# Antibody Fv substitutions against an Erysipelothrix aquatica tetratricopeptide repeat protein

Target: MNHFETEISQTRQLLESRAYNQAHHFVSQLIVQNPYAAIPQNLLAVVLDAMGDSELALIHFRIAWILEPQSRVVNYNLSLLDSHFRTKKYALTPADCAVEHTLSSVRLEKHGNVSIIVPIHRSPSLFNR

Starting Fv: VH: QVQLQQSGSELVRPGASVKLSCKASGYTFTDYDMHWVKQRPGQGLEWIGTINPYLGKTYYDEKFKNKATLTVDTSSSTAFMQLSSLTSEDSAVYFCTRSGSSNGDPDYLQYWGQGTLVTVSA VL: QAVVTQESALTTSPGETVTLTCRSSTGAVTKDYYANWVQEKPDHFFTGLIGDTTNRNPGVPARFSGSLIGHKAALTITGAQTEDESVYFCALEHRGRLVFGGGTKLTVL

Co-folded model of the target and the binder:
């Protein structure tokens, strides 16, 4: 299977140096070359969010999810977009995903006219998917 | 030599629109964002907005979101700002200044245009 | 929405060290911001001195330095000179957005 290891490493370097236009160009070419792969879409979403375009970033995270709904990285990143947490560090690889001792995501559950935040209880094997 | 050359002064009536230009030279235009800044007489600087010429993405201060429109023409390396529905509060000097925040070599606001005076008079 | 606050005026003497500060209403100024220092000289002549919090632009005298002090951005002039009498603006840049402070008028007597 295509793993995009070199391309992920290059994107990380560009993001760390704040070369966002170059990162955007690089990942855009990767999408053209691999239109059905989820990883390039996830990379573009991370670049767009770093550039301040969180609306377009969400679109590309969702495209990545459509292409690979079981992606641990993409599901992790989508949970950060809906979170109330102050600091967001999007994942590029499974190793970037935070390991939590409880739950990696929350959801809103409606009880009449009140919504509450409900932890999503998951097995450890679901965190590694 | 990096240079930002702005268009000449404007004398306009209330309710009109004006389009200001900022022609860049001495660097790759699409590599750097462009900020637009307002200075009223005797007052400080107000950021109006920013445009990324590579993507065409714009960011506006909320105060200017319905006042200013930022565009670029990459073929001429020129940034534009249109100000609409002018009032006396829009009378100011307007500057363009370059930012490298999307290029990995952040611009330190070293390079400014010379400013364009806009006077809104009845 | 963020308000960037600077001292309105400071007075120093030739040869003295003076520090100008820049704080944000939204919290501590961290390295996640591009803190910039801009000098205004007469007739609307603006030039950037310091960017990315600490980086001196080419040609800027070494007496100008930028730093983070107590969760604020700071511009320090070590050995102030009479020509340093100017208005100094802080500008915080984050994710394509820029916010200017009100400016500090520095008098060198």
């Amino acid at each position: 299977m295509n793993h995009f290891e070199t391309e992920i490493s290059q994107t990380r370097q560009l993001l760390e140096s704040r070369a966002y236009n170059q990162a955007h160009h690089f990942v855009s070419q990767l999408i053209v070359q691999n239109p059905y792969a989820a990883i390039p879409q996830n990379l573009l979403a991370v670049v767009l969010d770093a550039m301040g375009d969180s609306e377009l970033a969400l679109i590309h995270f969702r495209i990545a999810w459509i292409l690979e709904p079981q992606s641990r990285v993409v599901n992790y990143n989508l949970s950060l977009l809906d979170s109330h947490f102050r600091t967001k560090k999007y994942a590029l690889t499974p190793a970037d995903c935070a390991v939590e001792h409880t739950l990696s995501s929350v959801r809103l559950e409606k009880h009449g006219n009140v919504s509450i935040i409900v932890p999503i209880h998951r097995s450890p094997s679901l965190f590694n998917r | 030599q990096v240079q930002l050359q702005q268009s000449g002064s404007e004398l306009v009536r209330p309710g009109a629109s004006v389009k200001l230009s900022c022609k860049a030279s001495g660097y790759t235009f699409t590599d750097y964002d462009m900020h637009w800044v307002k200075q009223r007489p005797g007052q400080g600087l107000e950021w109006i907005g920013t445009i990324n010429p590579y993507l065409g993405k714009t960011y506006y201060d909320e105060k200017f979101k319905n006042k200013a429109t930022l565009t670029v023409d990459t073929s001429s390396s020129t940034a534009f700002m249109q100000l609409s529905s002018l009032t006396s509060e829009d009378s100011a000097v307007y500057f363009c200044t370059r930012s490298g925040s999307s290029n990995g070599d952040p611009d330190y606001l070293q390079y400014w245009g010379q400013g364009t005076l806009v006077t809104v008079s009845a | 929405q963020a308000v960037v606050t600077q001292e309105s005026a400071l007075t120093t003497s030739p040869g003295e060290t003076v520090t100008l500060t820049c704080r944000s209403s939204t919290g501590a100024v961290t390295k996640d911001y591009y803190a910039n220092w801009v000098q205004e000289k007469p007739d609307h002549f603006f030039t950037g001195l310091i960017g990315d919090t600490t980086n001196r632009n080419p040609g800027v005298p070494a007496r100008f330095s930028g730093s983070l002090i107590g969760h604020k951005a700071a511009l320090t002039i070590t050995g102030a000179q009479t020509e340093d009498e100017s208005v100094y603006f802080c500008a915080l840049e984050h994710r394509g957005r820029l916010v200017f402070g009100g400016g500090t008028k520095l008098t060198v007597l």

The site comprised the target's helical residues S17, Y20, N21, Q22, H24, H25, D49, A50 and M51, and loop residues R18, A19, G52, D53 and R86. Antibody residues are labelled VH or VL and numbered sequentially along each chain; all others are the target's. Every structure and binding outcome here was computed, and none was measured.

## Candidate 1

The substitutions were T to N at VH position 30, whose backbone hydrogen-bonded to N21, and N to W at VH position 103, which grazed R18, A19 and Q22. Predicted binding was reduced, and no reliable pose emerged. Tryptophan may have been too bulky for this CDR-H3 position.

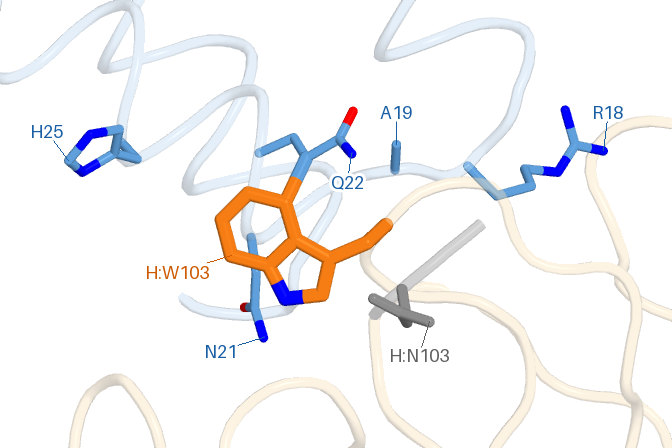
N to W at VH 103 near R18, A19 and Q22, with the old side chain gray, the new one orange and target residues blue. In every panel, a dashed line is a polar contact in that particular model; the discussion ignores those that don't recur across predictions.

## Candidate 2

N became L at VH position 52, which hydrogen-bonded to N21, and Y became L at VL position 34, which lay against R18. The model rated binding less likely and could not place the Fv confidently. Leucine offered neither a polar partner for N21 nor a ring for R18.

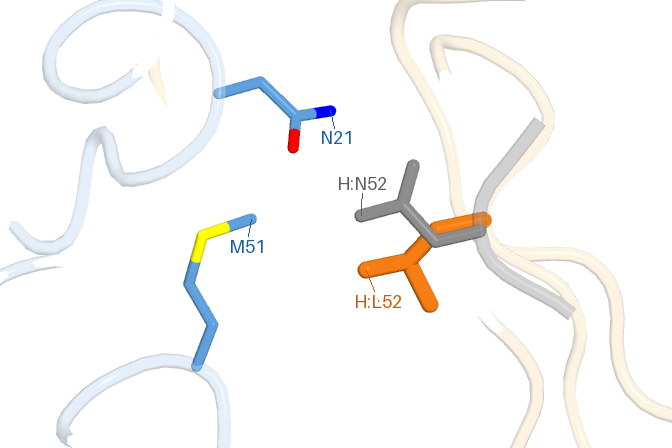
N to L at VH 52, overlaid on the earlier pose beside N21 and M51.

## Candidate 3

This candidate paired N to T at VH position 52, the N21 partner, with S to N at VH position 102, which bonded backbone to backbone with Y20 and N21. Predicted binding fell sharply, with no dependable pose. Threonine may have fallen short of N21, or asparagine crowded the backbone pairing.

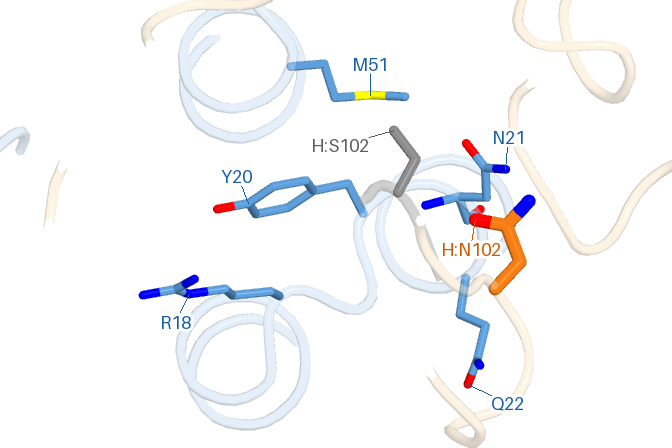
S to N at VH 102, overlaid on the earlier pose beside Y20 and N21.

## Candidate 4

N to S at VH position 52, again the N21 partner, accompanied Y to Q at VH position 54. The tyrosine had rested against N21, H24 and H25, hydrogen-bonding to H24 and the H25 backbone. Binding became much less likely by the model, and the pose was uncertain. Both substitutions plausibly weakened the hold around N21.

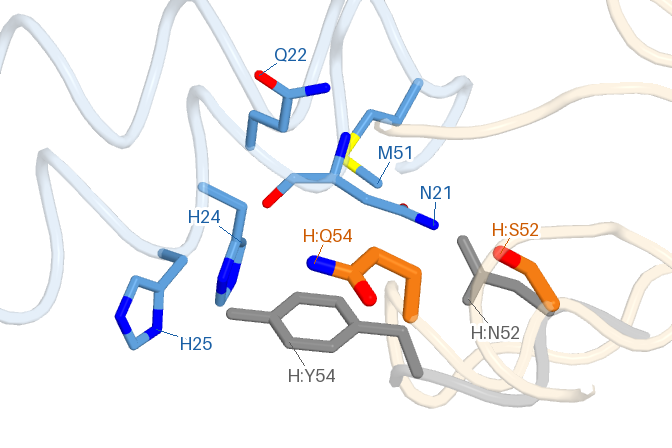
N to S at VH 52 and Y to Q at VH 54, overlaid on the earlier pose near N21, H24 and H25.

## Candidate 5

In CDR-L3, R became K at VL position 95 and G became A at VL position 96. The arginine had salt-bridged D49, touched G52 and hydrogen-bonded to S54 and the D49 backbone; the glycine had no stable contact.

Predicted binding was greatly improved, and this became the working design. VL K95 kept the salt bridge and lay against D49 and G52 without those hydrogen bonds, while VL A96 brushed M51. Lysine may have fitted better, or alanine stiffened the loop; their effects were not separated.

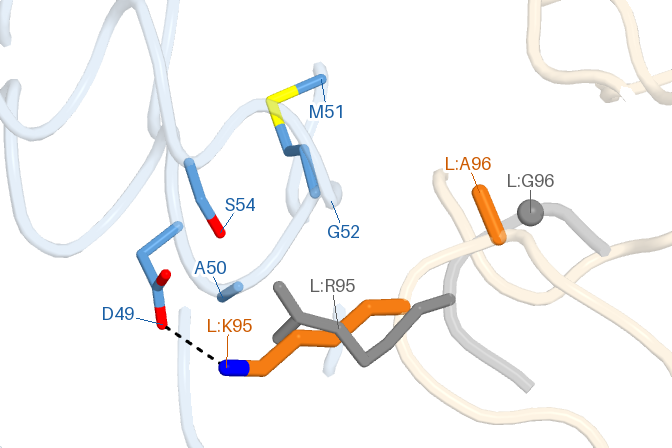
R to K at VL 95 and G to A at VL 96, near D49, M51 and G52.

## Candidate 6

L to G at VH position 55, which contacted H24 and M51, came with K to R at VL position 95, the D49 partner. Predicted binding dropped steeply, leaving no trustworthy pose. Glycine probably left M51 without hydrophobic cover, though arginine may have contributed.

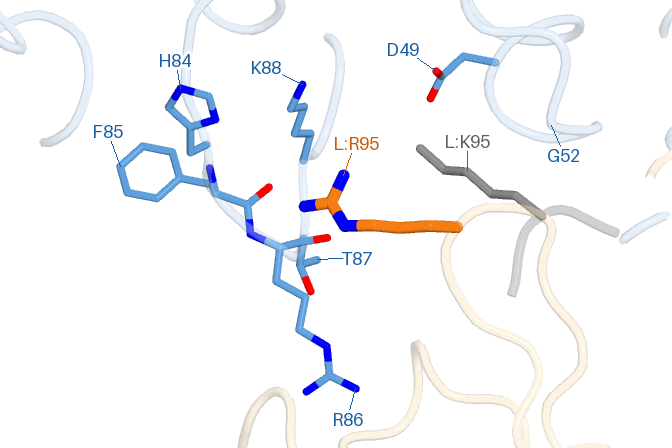
K to R at VL 95, overlaid on the earlier pose near D49, G52 and R86.

## Candidate 7

In CDR-H3, N became S at VH position 103, which grazed R18, A19 and Q22, and Q became P at VH position 110, which had no lasting target contact.

Predicted binding was improved, and both substitutions entered the working design. The pose shifted: the VH S103 backbone hydrogen-bonded to Q22, and VH Y54 lost its packing against H24. VH P110 still made no steady contact. Serine may have let the loop settle closer, or proline may have restrained it.

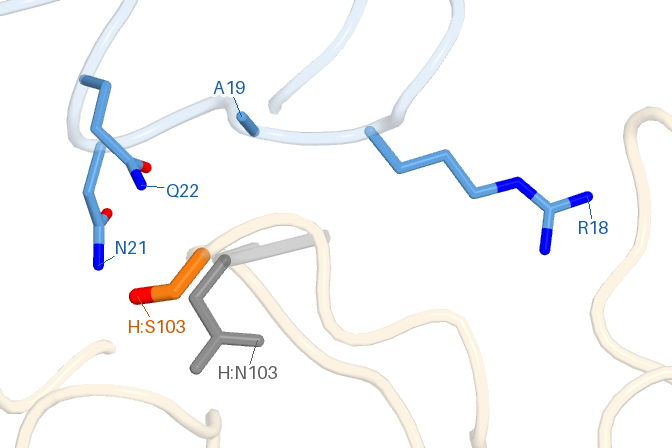
N to S at VH 103, near R18, A19 and Q22.

## Candidate 8

K to Y at VH position 57 replaced the salt-bridge partner of D53. Y to W at VH position 59 replaced a ring that covered G52 and hydrogen-bonded to the M51 backbone. The model judged binding far less likely and found no convincing pose. Losing both the charge and the hydroxyl probably loosened CDR-H2.

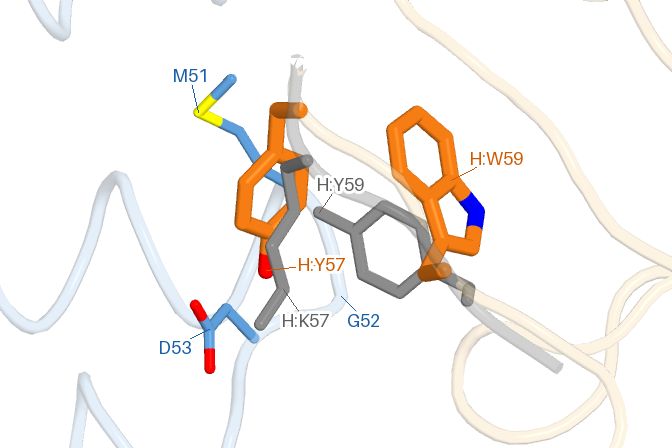
K to Y at VH 57 and Y to W at VH 59, overlaid on the earlier pose near M51, G52 and D53.

## Candidate 9

Y to L at VH position 108, which leaned on R18, joined K to R at VL position 95, which paired with D49. Predicted binding was reduced. Both contacts survived in a shifted pose, with new hydrogen bonds from VL R95 to the D49 backbone and VL Y34 to R18. However, VH S102 lost its backbone bonds to Y20 and N21, which perhaps outweighed those gains.

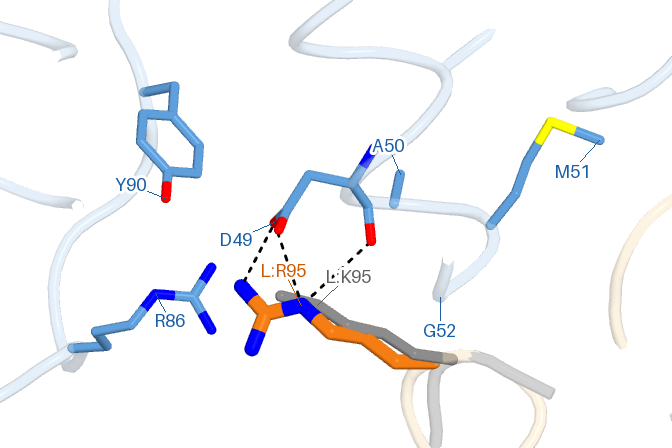
K to R at VL 95, near D49 and G52.

## Candidate 10

Y became L at VL position 33, which skimmed R18, and Y became A at VL position 34, which sat against it. By the model, binding was less likely. Neither replacement held a target contact, suggesting that R18 benefited from an aromatic neighbour.

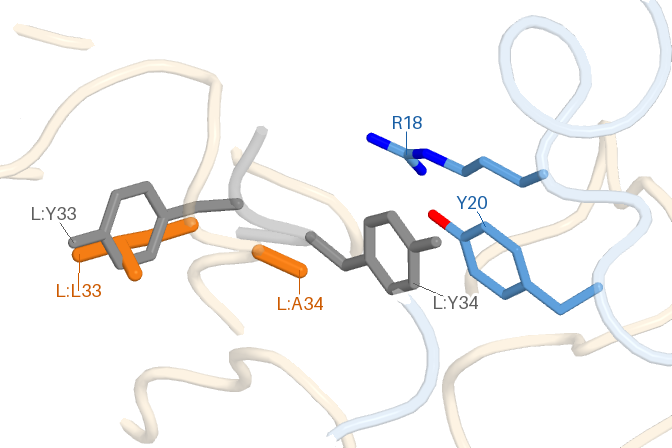
Y to L at VL 33 and Y to A at VL 34, near R18 and Y20.

## Candidate 11

Y to W at VH position 59, the partner of M51 and G52, was combined with S to D at VH position 103, whose backbone bonded to Q22. Predicted binding was greatly reduced.

VH W59 still covered G52 but hydrogen-bonded to its backbone instead of M51's. VH D103 only brushed R18, and the Q22 bond disappeared, as did the VH S102 bond to N21. VH Y54 regained packing against H24, apparently too little to offset the disturbed CDR-H3.

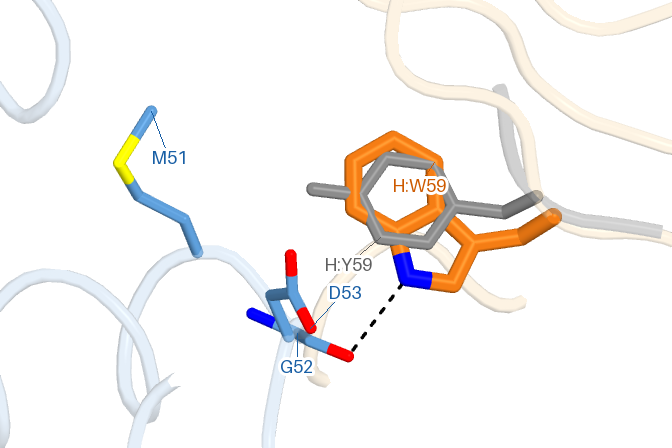
Y to W at VH 59, near M51, G52 and D53.

## Candidate 12

Y became G at VH position 59, beside M51 and G52, and G became A at VH position 104, whose backbone bonded to that of R18. Modelled binding declined steeply, and placement was unreliable. Removing the ring or crowding the backbone bond could each explain this.

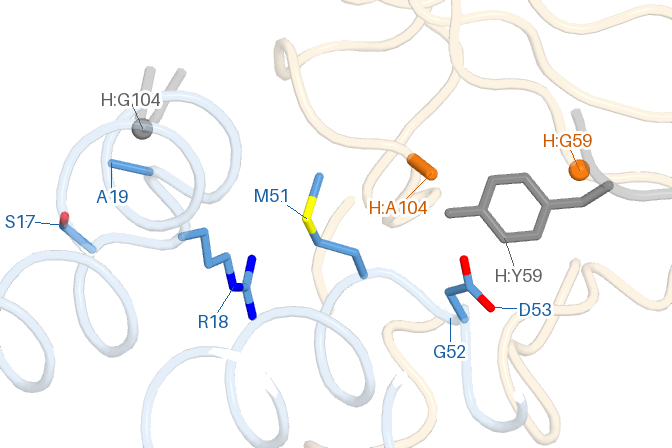
Y to G at VH 59 and G to A at VH 104, overlaid on the earlier pose near R18, M51 and G52.

## Candidate 13

The substitutions were G to I at VH position 104 and Y to L at VL position 34, both R18 contacts. Binding was less likely by the model. VL L34 still touched R18, but VH I104 lay against A19 without the R18 backbone bond, and VH S102 lost its bonds to Y20 and N21. The added side chain probably displaced CDR-H3.

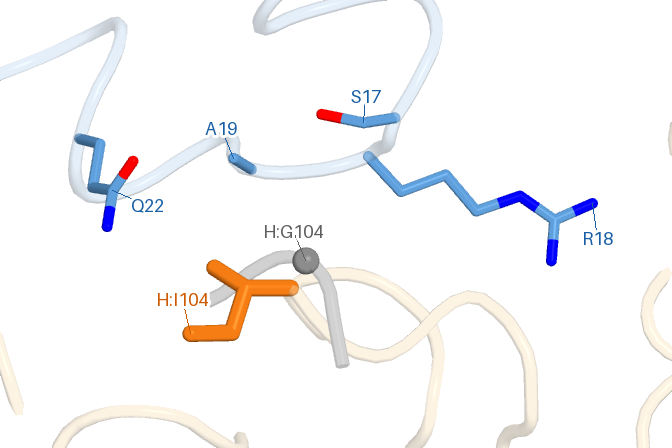
G to I at VH 104, near R18 and A19.

## Candidate 14

N to G at VH position 52, the N21 partner, went with L to M at VH position 55, which touched H24 and M51. Predicted binding was much reduced, without a credible pose. Methionine kept the hydrophobic character, so the missing asparagine amide was a plausible cause.

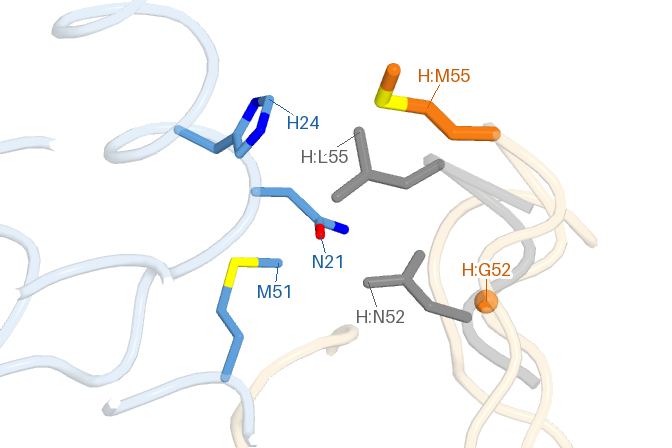
N to G at VH 52 and L to M at VH 55, overlaid on the earlier pose near N21, H24 and M51.

## Candidate 15

L became I at VH position 55, against H24 and M51, and Y became P at VH position 59, against M51 and G52. The model made binding far less likely and left the pose unresolved. Proline removed the ring's hydroxyl and may have distorted the backbone, obscuring isoleucine's effect.

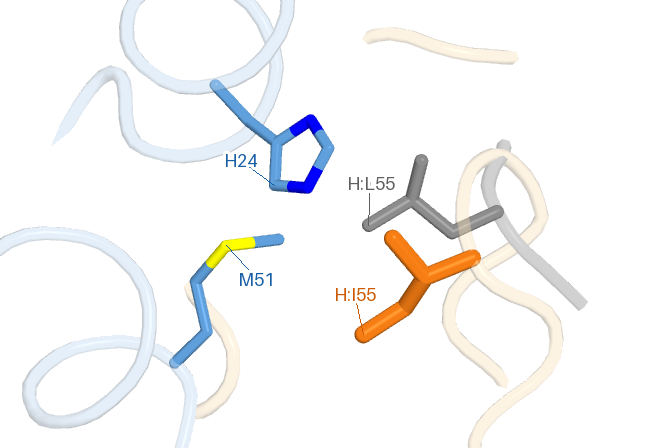
L to I at VH 55, overlaid on the earlier pose beside H24 and M51.

## Candidate 16

S became D at VH position 102 and S became K at VH position 103; their backbones had bonded to Y20, N21 and Q22. Predicted binding fell heavily, and no firm pose was found. Larger, charged side chains probably fitted poorly so close to the target.

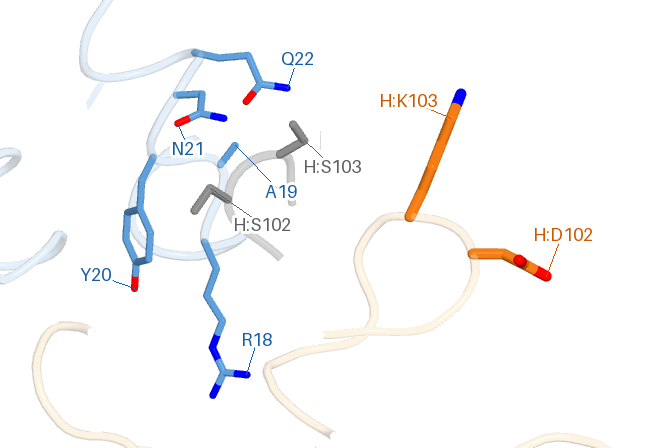
S to D at VH 102 and S to K at VH 103, overlaid on the earlier pose near Y20, N21 and Q22.

## What the predictions favored

Candidate 7 was the best design, carrying VL K95, VL A96, VH S103 and VH P110. Its predicted binding was greatly improved over the start, with a moderately confident interface.

Final Fv: VH: QVQLQQSGSELVRPGASVKLSCKASGYTFTDYDMHWVKQRPGQGLEWIGTINPYLGKTYYDEKFKNKATLTVDTSSSTAFMQLSSLTSEDSAVYFCTRSGSSSGDPDYLPYWGQGTLVTVSA VL: QAVVTQESALTTSPGETVTLTCRSSTGAVTKDYYANWVQEKPDHFFTGLIGDTTNRNPGVPARFSGSLIGHKAALTITGAQTEDESVYFCALEHKARLVFGGGTKLTVL

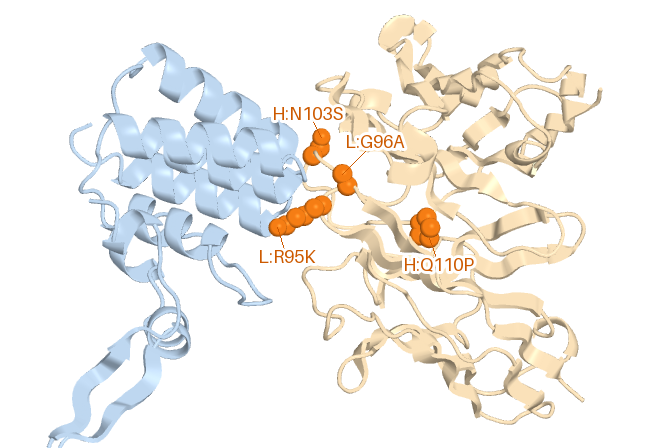
The final complex, with the target pale blue, the Fv pale orange and side chains differing from the start as orange spheres.

Substitutions always came in pairs, so individual preferences remained inferences. The predictions favored small residues at VH S102, S103 and G104, whose backbones bonded along R18, Y20, N21 and Q22. Around R18, they favored aromatic VL Y34 and VH Y108, alongside the unvaried salt bridge from VL D52.

N21 suited the amide of VH N52 and the ring of VH Y54. The patch at H24, M51 and G52 suited hydrophobic VH L55 and the ring and hydroxyl of VH Y59. Acidic D49 and D53 were best met by lysines at VL 95 and VH 57.

The predictions argued against bulk or charge at VH 102–104, stripping the rings around R18, and replacing the CDR-H2 contacts. Extra side-chain hydrogen bonds did not appear to compensate for losing the CDR-H3 backbone pairing.